Stepwise changes to a minibinder against RecX

The target is the regulatory protein RecX from Flavobacteriales.

Target sequence: MRDSRCSFVAVGSDLDVSSKIRNWCARAERSPEQVRKKLHDWGAGDQSDRWIAALQEEDYVNPKRFAKAFVHDHLEFRNWGPAKIMSALTQVHRISGDQVRQALAEQGKEAVDAAALRAAQSWRRLRPDAPRHKAIAALSRKGFSMDCALRAAEATEAD

Starting binder sequence: MREEAFEEFLEQLEEVGKVNQFLGPIIADDDREARSDFLEYLQELKDQMRIAYEAAVPVADPEERAELERIFREYNAQLDEAIAEVREALAEQ

In silico complex, binder last:
Amino acid sequence: MRDSRCSFVAVGSDLDVSSKIRNWCARAERSPEQVRKKLHDWGAGDQSDRWIAALQEEDYVNPKRFAKAFVHDHLEFRNWGPAKIMSALTQVHRISGDQVRQALAEQGKEAVDAAALRAAQSWRRLRPDAPRHKAIAALSRKGFSMDCALRAAEATEAD
Amino acid sequence: MREEAFEEFLEQLEEVGKVNQFLGPIIADDDREARSDFLEYLQELKDQMRIAYEAAVPVADPEERAELERIFREYNAQLDEAIAEVREALAEQ
């Protein structure tokens, strides 16, 4: 017995997971882990390894490109420091540390310092007179090195 | 590759070496948020140092491995002590 109409489920009005997953990957860079989660949500999780392999072969999924996009987005728009970005990419998205270091290096020290400055400015907006060590602790929690956090904290101190 | 892994580990050691200059003000200031922020930083730093150490070991020769392990143990103990101090301060609040 093989009646397995268990789930054309979830793929909305589209019966072709192939077309839907490729369209989804075409809209933004996706990690293999994001593809796995999306396929699971569509009820196609048991074929995740097969789809991930095909998408990588066809260059719809590329961990190096994903890491570059992730680094840019989180530095520029979320003001995350390098250590927090490294942790998220390696632990959640299973990107190699070497690829993350390369993506961070491509951004450069100036981009990291700018992100730290924006984070320090945002933090200090509600805390104009807070002492330096509190700003440094907050920036360090966002993944900035102590030296970087110190420079940003000093740059945003009131005078 | 080998130089890259050693350089990454050395960068983590340099960051750990700076912990003590910021630890005192965090402990002395009775501010739970600042202490909690610093604790989270220390925990992440410990993880990142371990990851860098583990990446350096396979590309090291036997003499280098012994030295890497000695240094890692020393700095990891320093981080554990700092973490314990901040946790103790938080527990007293």
């Amino acid at each position: 017995m093989r009646d397995s109409r268990c789930s054309f489920v979830a793929v909305g009005s589209d019966l072709d997971v192939s077309s839907k997953i490729r369209n989804w990957c075409a809209r933004a860079e996706r990690s293999p882990e994001q593809v796995r989660k999306k396929l699971h949500d569509w009820g196609a999780g048991d074929q995740s390894d097969r789809w991930i392999a095909a998408l990588q072969e066809e260059d719809y999924v590329n961990p190096k490109r994903f890491a570059k996009a992730f680094v840019h987005d989180h530095l520029e728009f979320r003001n995350w420091g390098p250590a927090k970005i490294m942790s998220a990419l390696t632990q959640v998205h299973r990107i190699s540390g070497d690829q993350v270091r390369q993506a961070l290096a491509e951004q450069g020290k100036e981009a990291v310092d700018a992100a730290a400055l924006r984070a320090a400015q945002s933090w200090r907006r509600l805390r104009p007179d807070a002492p330096r060590h509190k700003a440094i602790a907050a920036l360090s929690r966002k993944g900035f090195s102590m030296d970087c956090a110190l420079r940003a904290a000093e740059a945003t101190e009131a005078d | 590759m080998r130089e890259e892994a050693f350089e990454e580990f050395l960068e983590q050691l340099e960051e750990v070496g700076k912990v003590n200059q910021f630890l005192g003000p965090i402990i002395a200031d009775d501010d739970r948020e600042a202490r909690s922020d610093f604790l989270e930083y220390l925990q992440e730093l410990k993880d990142q140092m371990r990851i860098a150490y583990e990446a350096a070991v396979p590309v090291a020769d036997p003499e280098e491995r012994a030295e890497l392990e000695r240094i890692f143990r020393e700095y990891n103990a320093q981080l554990d002590e700092a973490i314990a101090e901040v946790r103790e301060a938080l527990a007293e609040q």

All structures and binding effects described here are computed estimates that only experiments could confirm.

1. The first round changes E to I at position 44, in the binder's second helix, where the glutamate hydrogen-bonds to target S87. The substitution is predicted to enhance affinity greatly, and this design becomes the incumbent. I44 packs against target A83 and R141, and binder Q48 gains contact with A83, including a backbone hydrogen bond. A nonpolar side chain probably suits this partly enclosed site better than a charged one.

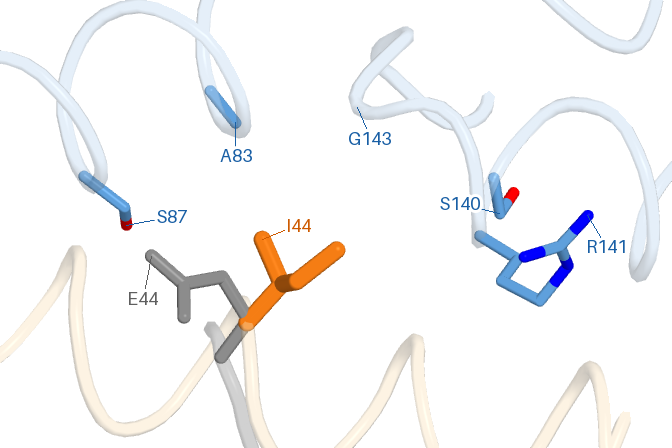
E to I at position 44 beside target A83, S87 and R141, with the old side chain gray, the new one orange and target residues blue. Here and below, any dashes link polar atoms that lie close in one sampled model; the text goes by what most predictions agree on, which may be fewer bonds.

2. E becomes A at position 15 in the first helix, where the glutamate lies against target S145 and M146 and hydrogen-bonds to the M146 backbone. As a result, much predicted affinity is lost, and the change is discarded. The variant has no reliable bound pose. Alanine cannot make that side-chain hydrogen bond, which may anchor the helix.

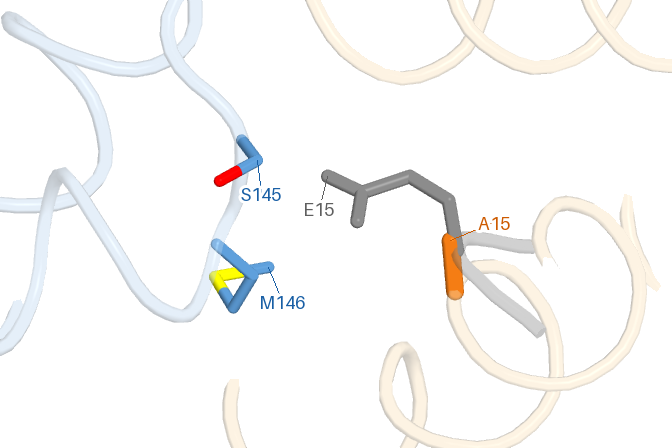
E to A at position 15, with target S145 and M146.

3. F becomes E at position 38 in the second helix, where the ring rests on target A137. Predicted binding is far worse than that of the incumbent, which stays. No dependable placement emerges, plausibly because a charge is poorly tolerated at this nonpolar site.

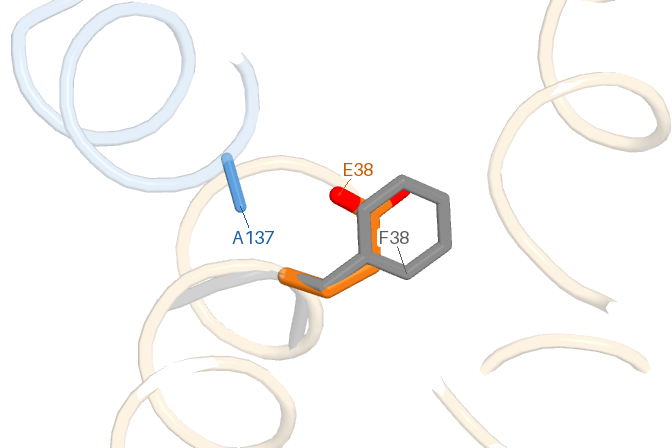
F to E at position 38, overlaid on the earlier pose, with target A137.

4. D becomes E at position 29, in the loop after the first helix, where the aspartate hydrogen-bonds to target H133 and forms a salt bridge with K134. The substitution sharply reduces predicted affinity and is dropped. E29 keeps the salt bridge and packs against K134 but loses the bond to H133. Charge alone seems insufficient, and the shorter reach of aspartate probably matters.

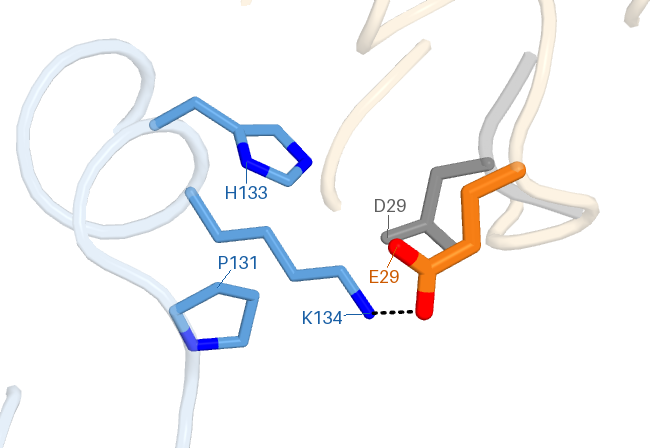
D to E at position 29, with target P131, H133 and K134.

5. Q becomes N at position 48 in the second helix. The glutamine touches target A83 and M86 and hydrogen-bonds to S87 and the A83 backbone. With this change, considerable affinity is gained in the prediction, giving a new incumbent. N48 keeps these contacts except the bond to S87, which binder D47 now makes. Binder I51 reaches target T90, and I44 trades R141 for K84. The shorter amide may let the helix settle more snugly.

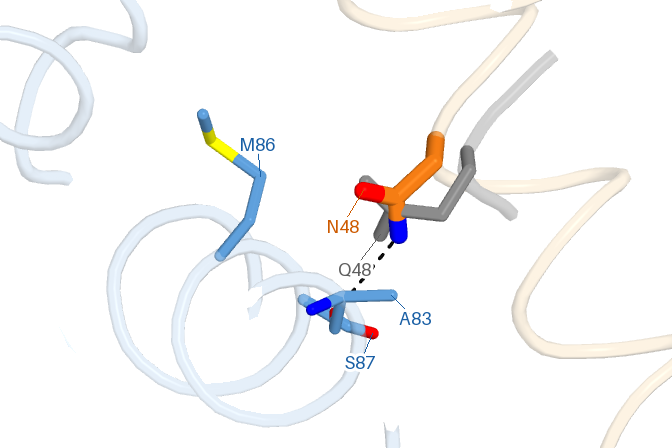
Q to N at position 48, with target A83, M86 and S87.

6. This round combines V to A at position 19, P to L at position 25 and F to I at position 38. In the first helix, V19 grazes target M146 and P25 rests on H133, while F38 in the second contacts A137 and M146. Predicted binding is better than that of the incumbent, and all three changes are carried forward. A19 and L25 keep their predecessors' contacts, I38 only brushes target S140, and binder F22 spreads onto H133 and A137. Removing one ring may make room for the other, but no single change can be credited.

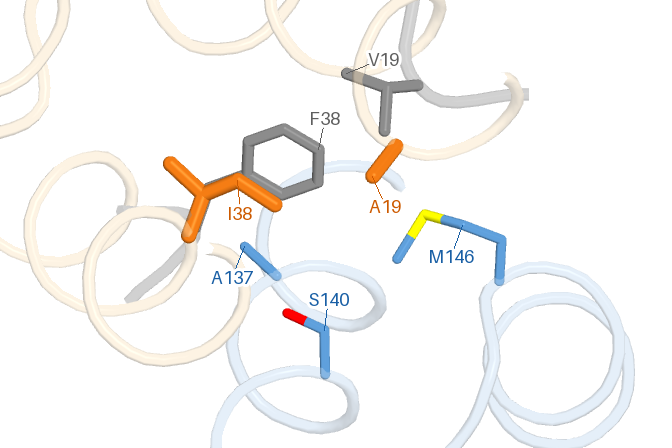
F to I at position 38 and V to A at position 19, with target A137, S140 and M146.

7. The changes are D to E at position 31, Y to Q at position 41 and R to S at position 50. Loop residue D31 forms a salt bridge with target K134. In the second helix, Y41 lies on target S140 and M146, and R50 has no stable partner. Together the substitutions are predicted to reduce affinity greatly, and none is kept. The binder's placement becomes uncertain. Loss of the ring at 41 is one possible cause, though it is not tested alone.

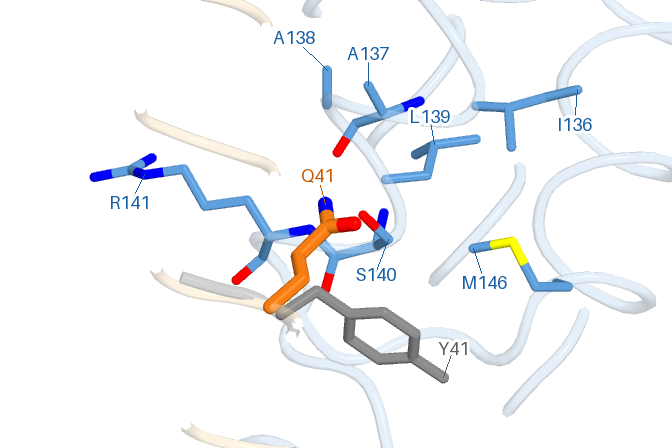
Y to Q at position 41, overlaid on the earlier pose, with target residues including S140, R141 and M146.

8. D becomes A at position 47 in the second helix, where the aspartate hydrogen-bonds to target S87 and touches Q91. Predicted affinity is neither appreciably gained nor lost, so the incumbent stands. A47 still touches Q91, and the missing hydrogen bond appears dispensable.

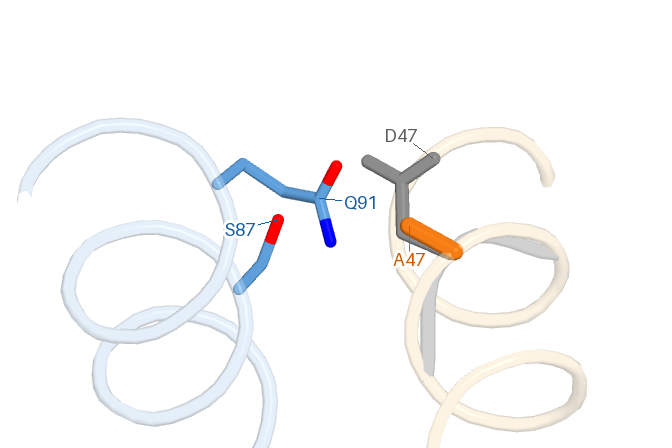
D to A at position 47, with target S87 and Q91.

9. Y becomes F at position 41, whose ring contacts target S140 and M146. Modelled binding is on par with that of the incumbent, and tyrosine is retained. F41 keeps both contacts, with small rearrangements elsewhere, suggesting that the ring does the packing and the hydroxyl adds little.

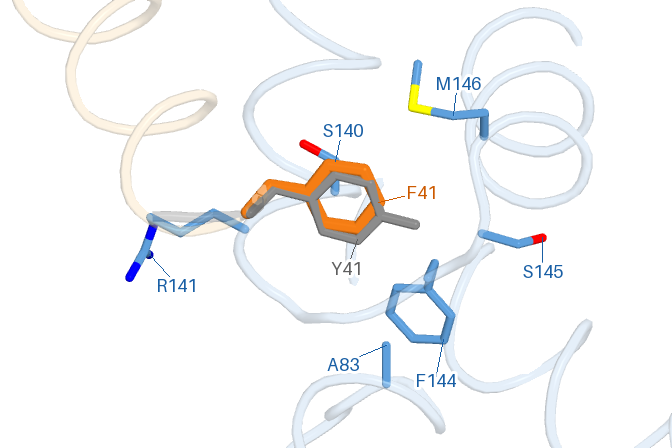
Y to F at position 41, with target residues including S140, R141 and M146.

10. E becomes Q at position 33, early in the second helix, where the glutamate forms a salt bridge with target R127. The substitution is roughly neutral with respect to predicted affinity and is not adopted. Q33 finds no lasting partner. The ion pair probably contributes little, as is common where water competes for the charges.

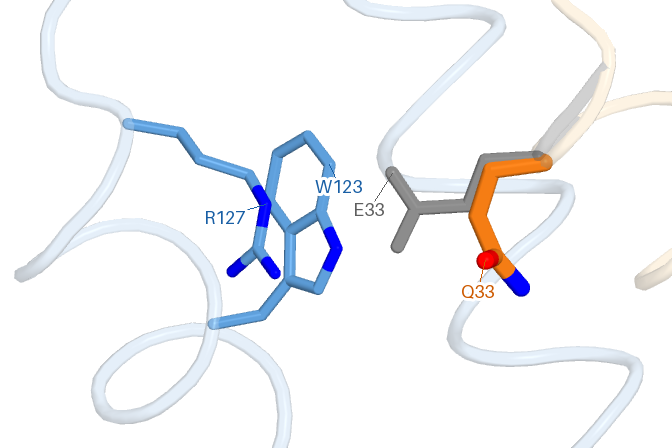
E to Q at position 33, with target W123 and R127.

11. D becomes E at position 47, which contacts target S87 and Q91. The result is no clear gain or loss of computed affinity, and the incumbent remains. E47 preserves both contacts, although binder I44 and N48 lose touch with S87. Since alanine also serves, this position seems permissive.

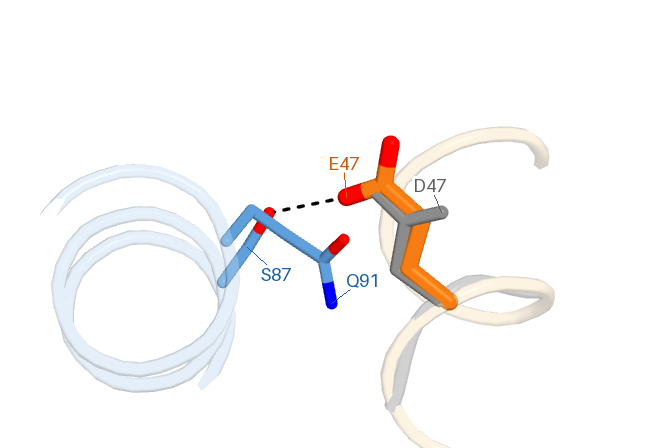
D to E at position 47, with target S87 and Q91.

12. This round changes E to W at position 15, D to Q at position 29 and E to I at position 33. The original residues engage target S145 and the M146 backbone, H133, and R127, respectively. Predicted binding is far worse than that of the incumbent, and the set is rejected. No convincing complex forms. Rounds 2, 4 and 10 point to positions 15 and 29 as likelier causes than 33.

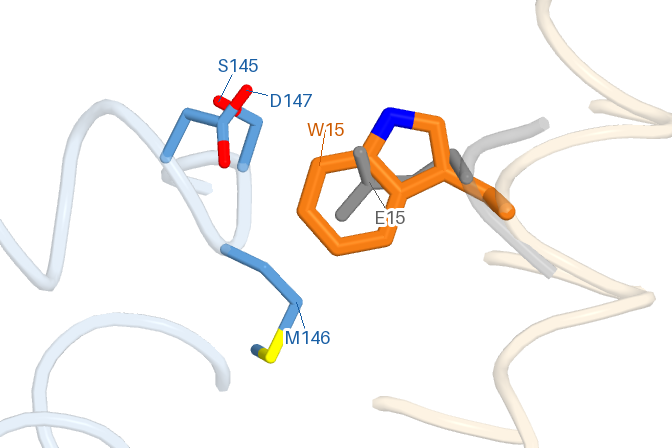
E to W at position 15, overlaid on the earlier pose, with target S145, M146 and D147.

13. The changes are F to V at position 22, D to R at position 29 and D to H at position 31. In the first helix, F22 covers target H133, I136, A137 and M146, while the two loop aspartates engage H133 and K134. These substitutions strongly reduce predicted affinity and are set aside. The bound pose is unresolved. Valine offers less surface, and the loop loses both acids near target K134, so either effect could contribute.

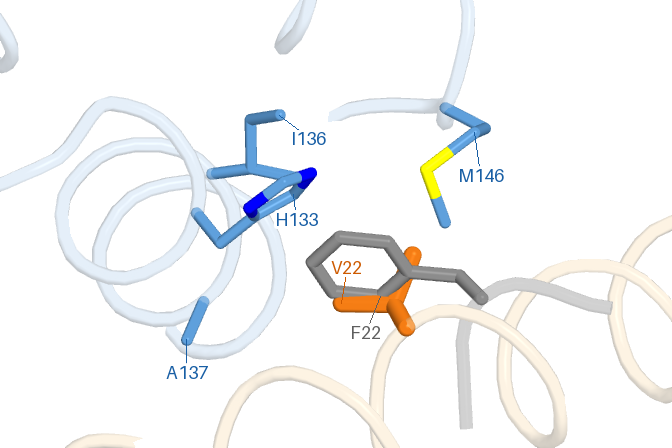
F to V at position 22, with target H133, I136, A137 and M146.

14. This round changes E to H at position 15, I to T at position 38 and Y to V at position 41. E15 bonds to the target's M146 backbone, I38 skims S140, and Y41 packs on S140 and M146. As a result, a large share of predicted affinity is lost, leaving the incumbent in place. No trustworthy pose is found. The likely anchor at 15 and nonpolar bulk at 38 and 41 disappear together, so their effects cannot be separated.

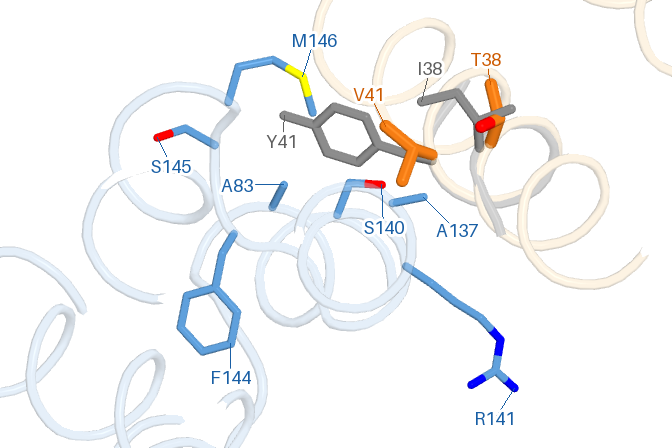
Y to V at position 41 and I to T at position 38, overlaid on the earlier pose, with target residues including A137, S140 and M146.

15. The changes are E to M at position 8, E to I at position 40 and A to Q at position 55. E8, in the first helix, touches target R101. In the second, E40 forms salt bridges with target K84 and R141, and A55 has no regular contact. Predicted binding is on par with that of the incumbent, which is kept. M8 and I40 still pack against R101 and R141, and Q55 reaches target G97 and D98, bonding to the D98 backbone. The lost salt bridges may matter little or be offset by new contacts.

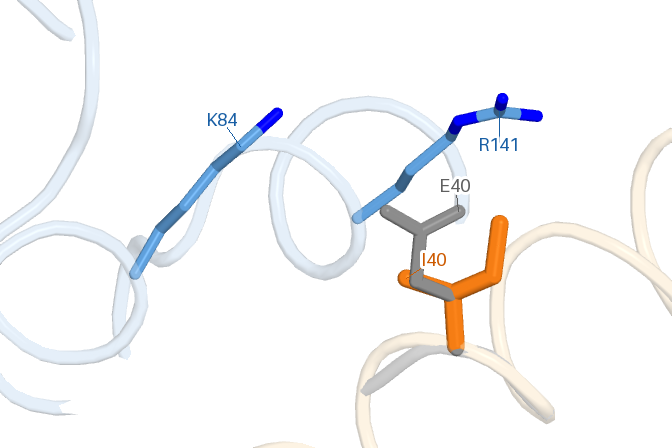
E to I at position 40, with target K84 and R141.

16. This round changes E to R at position 15, F to N at position 22 and D to H at position 31. The original residues contact target S145 and M146, the patch around I136, and K134, respectively. The substitutions are predicted to reduce affinity severely and are not kept. The binder has no well-defined position. Charge reversal at 15, a polar group at 22 and loss of the acid at 31 are all plausible causes.

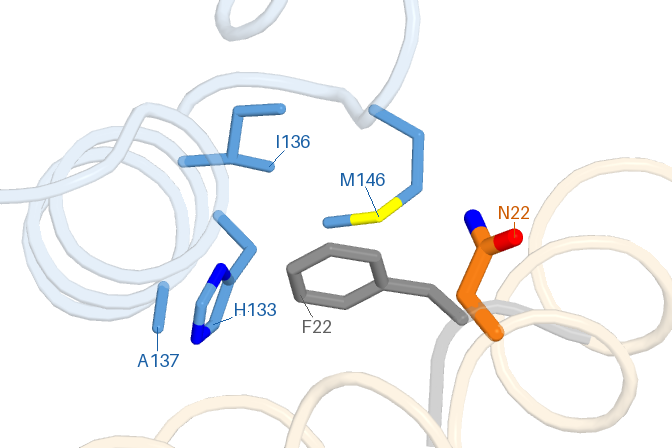
F to N at position 22, overlaid on the earlier pose, with target H133, I136, A137 and M146.

The best design is the one from round 6, which carries A19, L25, I38, I44 and N48. Its interface is modelled with confidence, and its predicted binding is far better than that of the starting design.

Final binder sequence: MREEAFEEFLEQLEEVGKANQFLGLIIADDDREARSDILEYLQILKDNMRIAYEAAVPVADPEERAELERIFREYNAQLDEAIAEVREALAEQ

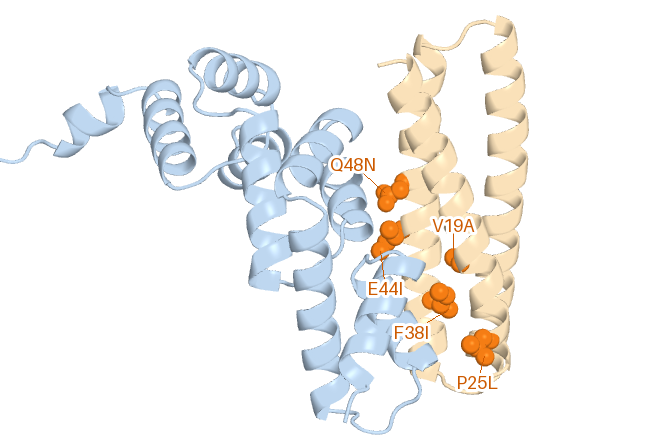
The final complex, with the target pale blue, the binder pale orange and side chains that differ from the start as orange spheres.

Against RecX, the predictions favor nonpolar packing held in place by a few well-fitted polar groups. Along target A83 to S87, they prefer isoleucine to glutamate at binder position 44 and the shorter amide, asparagine, at 48. Around target I136 to S140 and M146, they favor a nonpolar residue at 38 and appear to favor aromatic rings at 22 and 41, although those rings are removed only alongside other changes. Tyrosine and phenylalanine serve about equally at 41.

The polar residues to preserve are binder E15, for the target's M146 backbone, and D29, for H133. Keeping D31 opposite target K134 is prudent, on evidence from combined changes only. Positions 33 and 47 tolerate the single changes tried, and 8, 40 and 55 tolerate a joint change. The predictions argue against truncating E15, lengthening D29 or placing an acid at 38.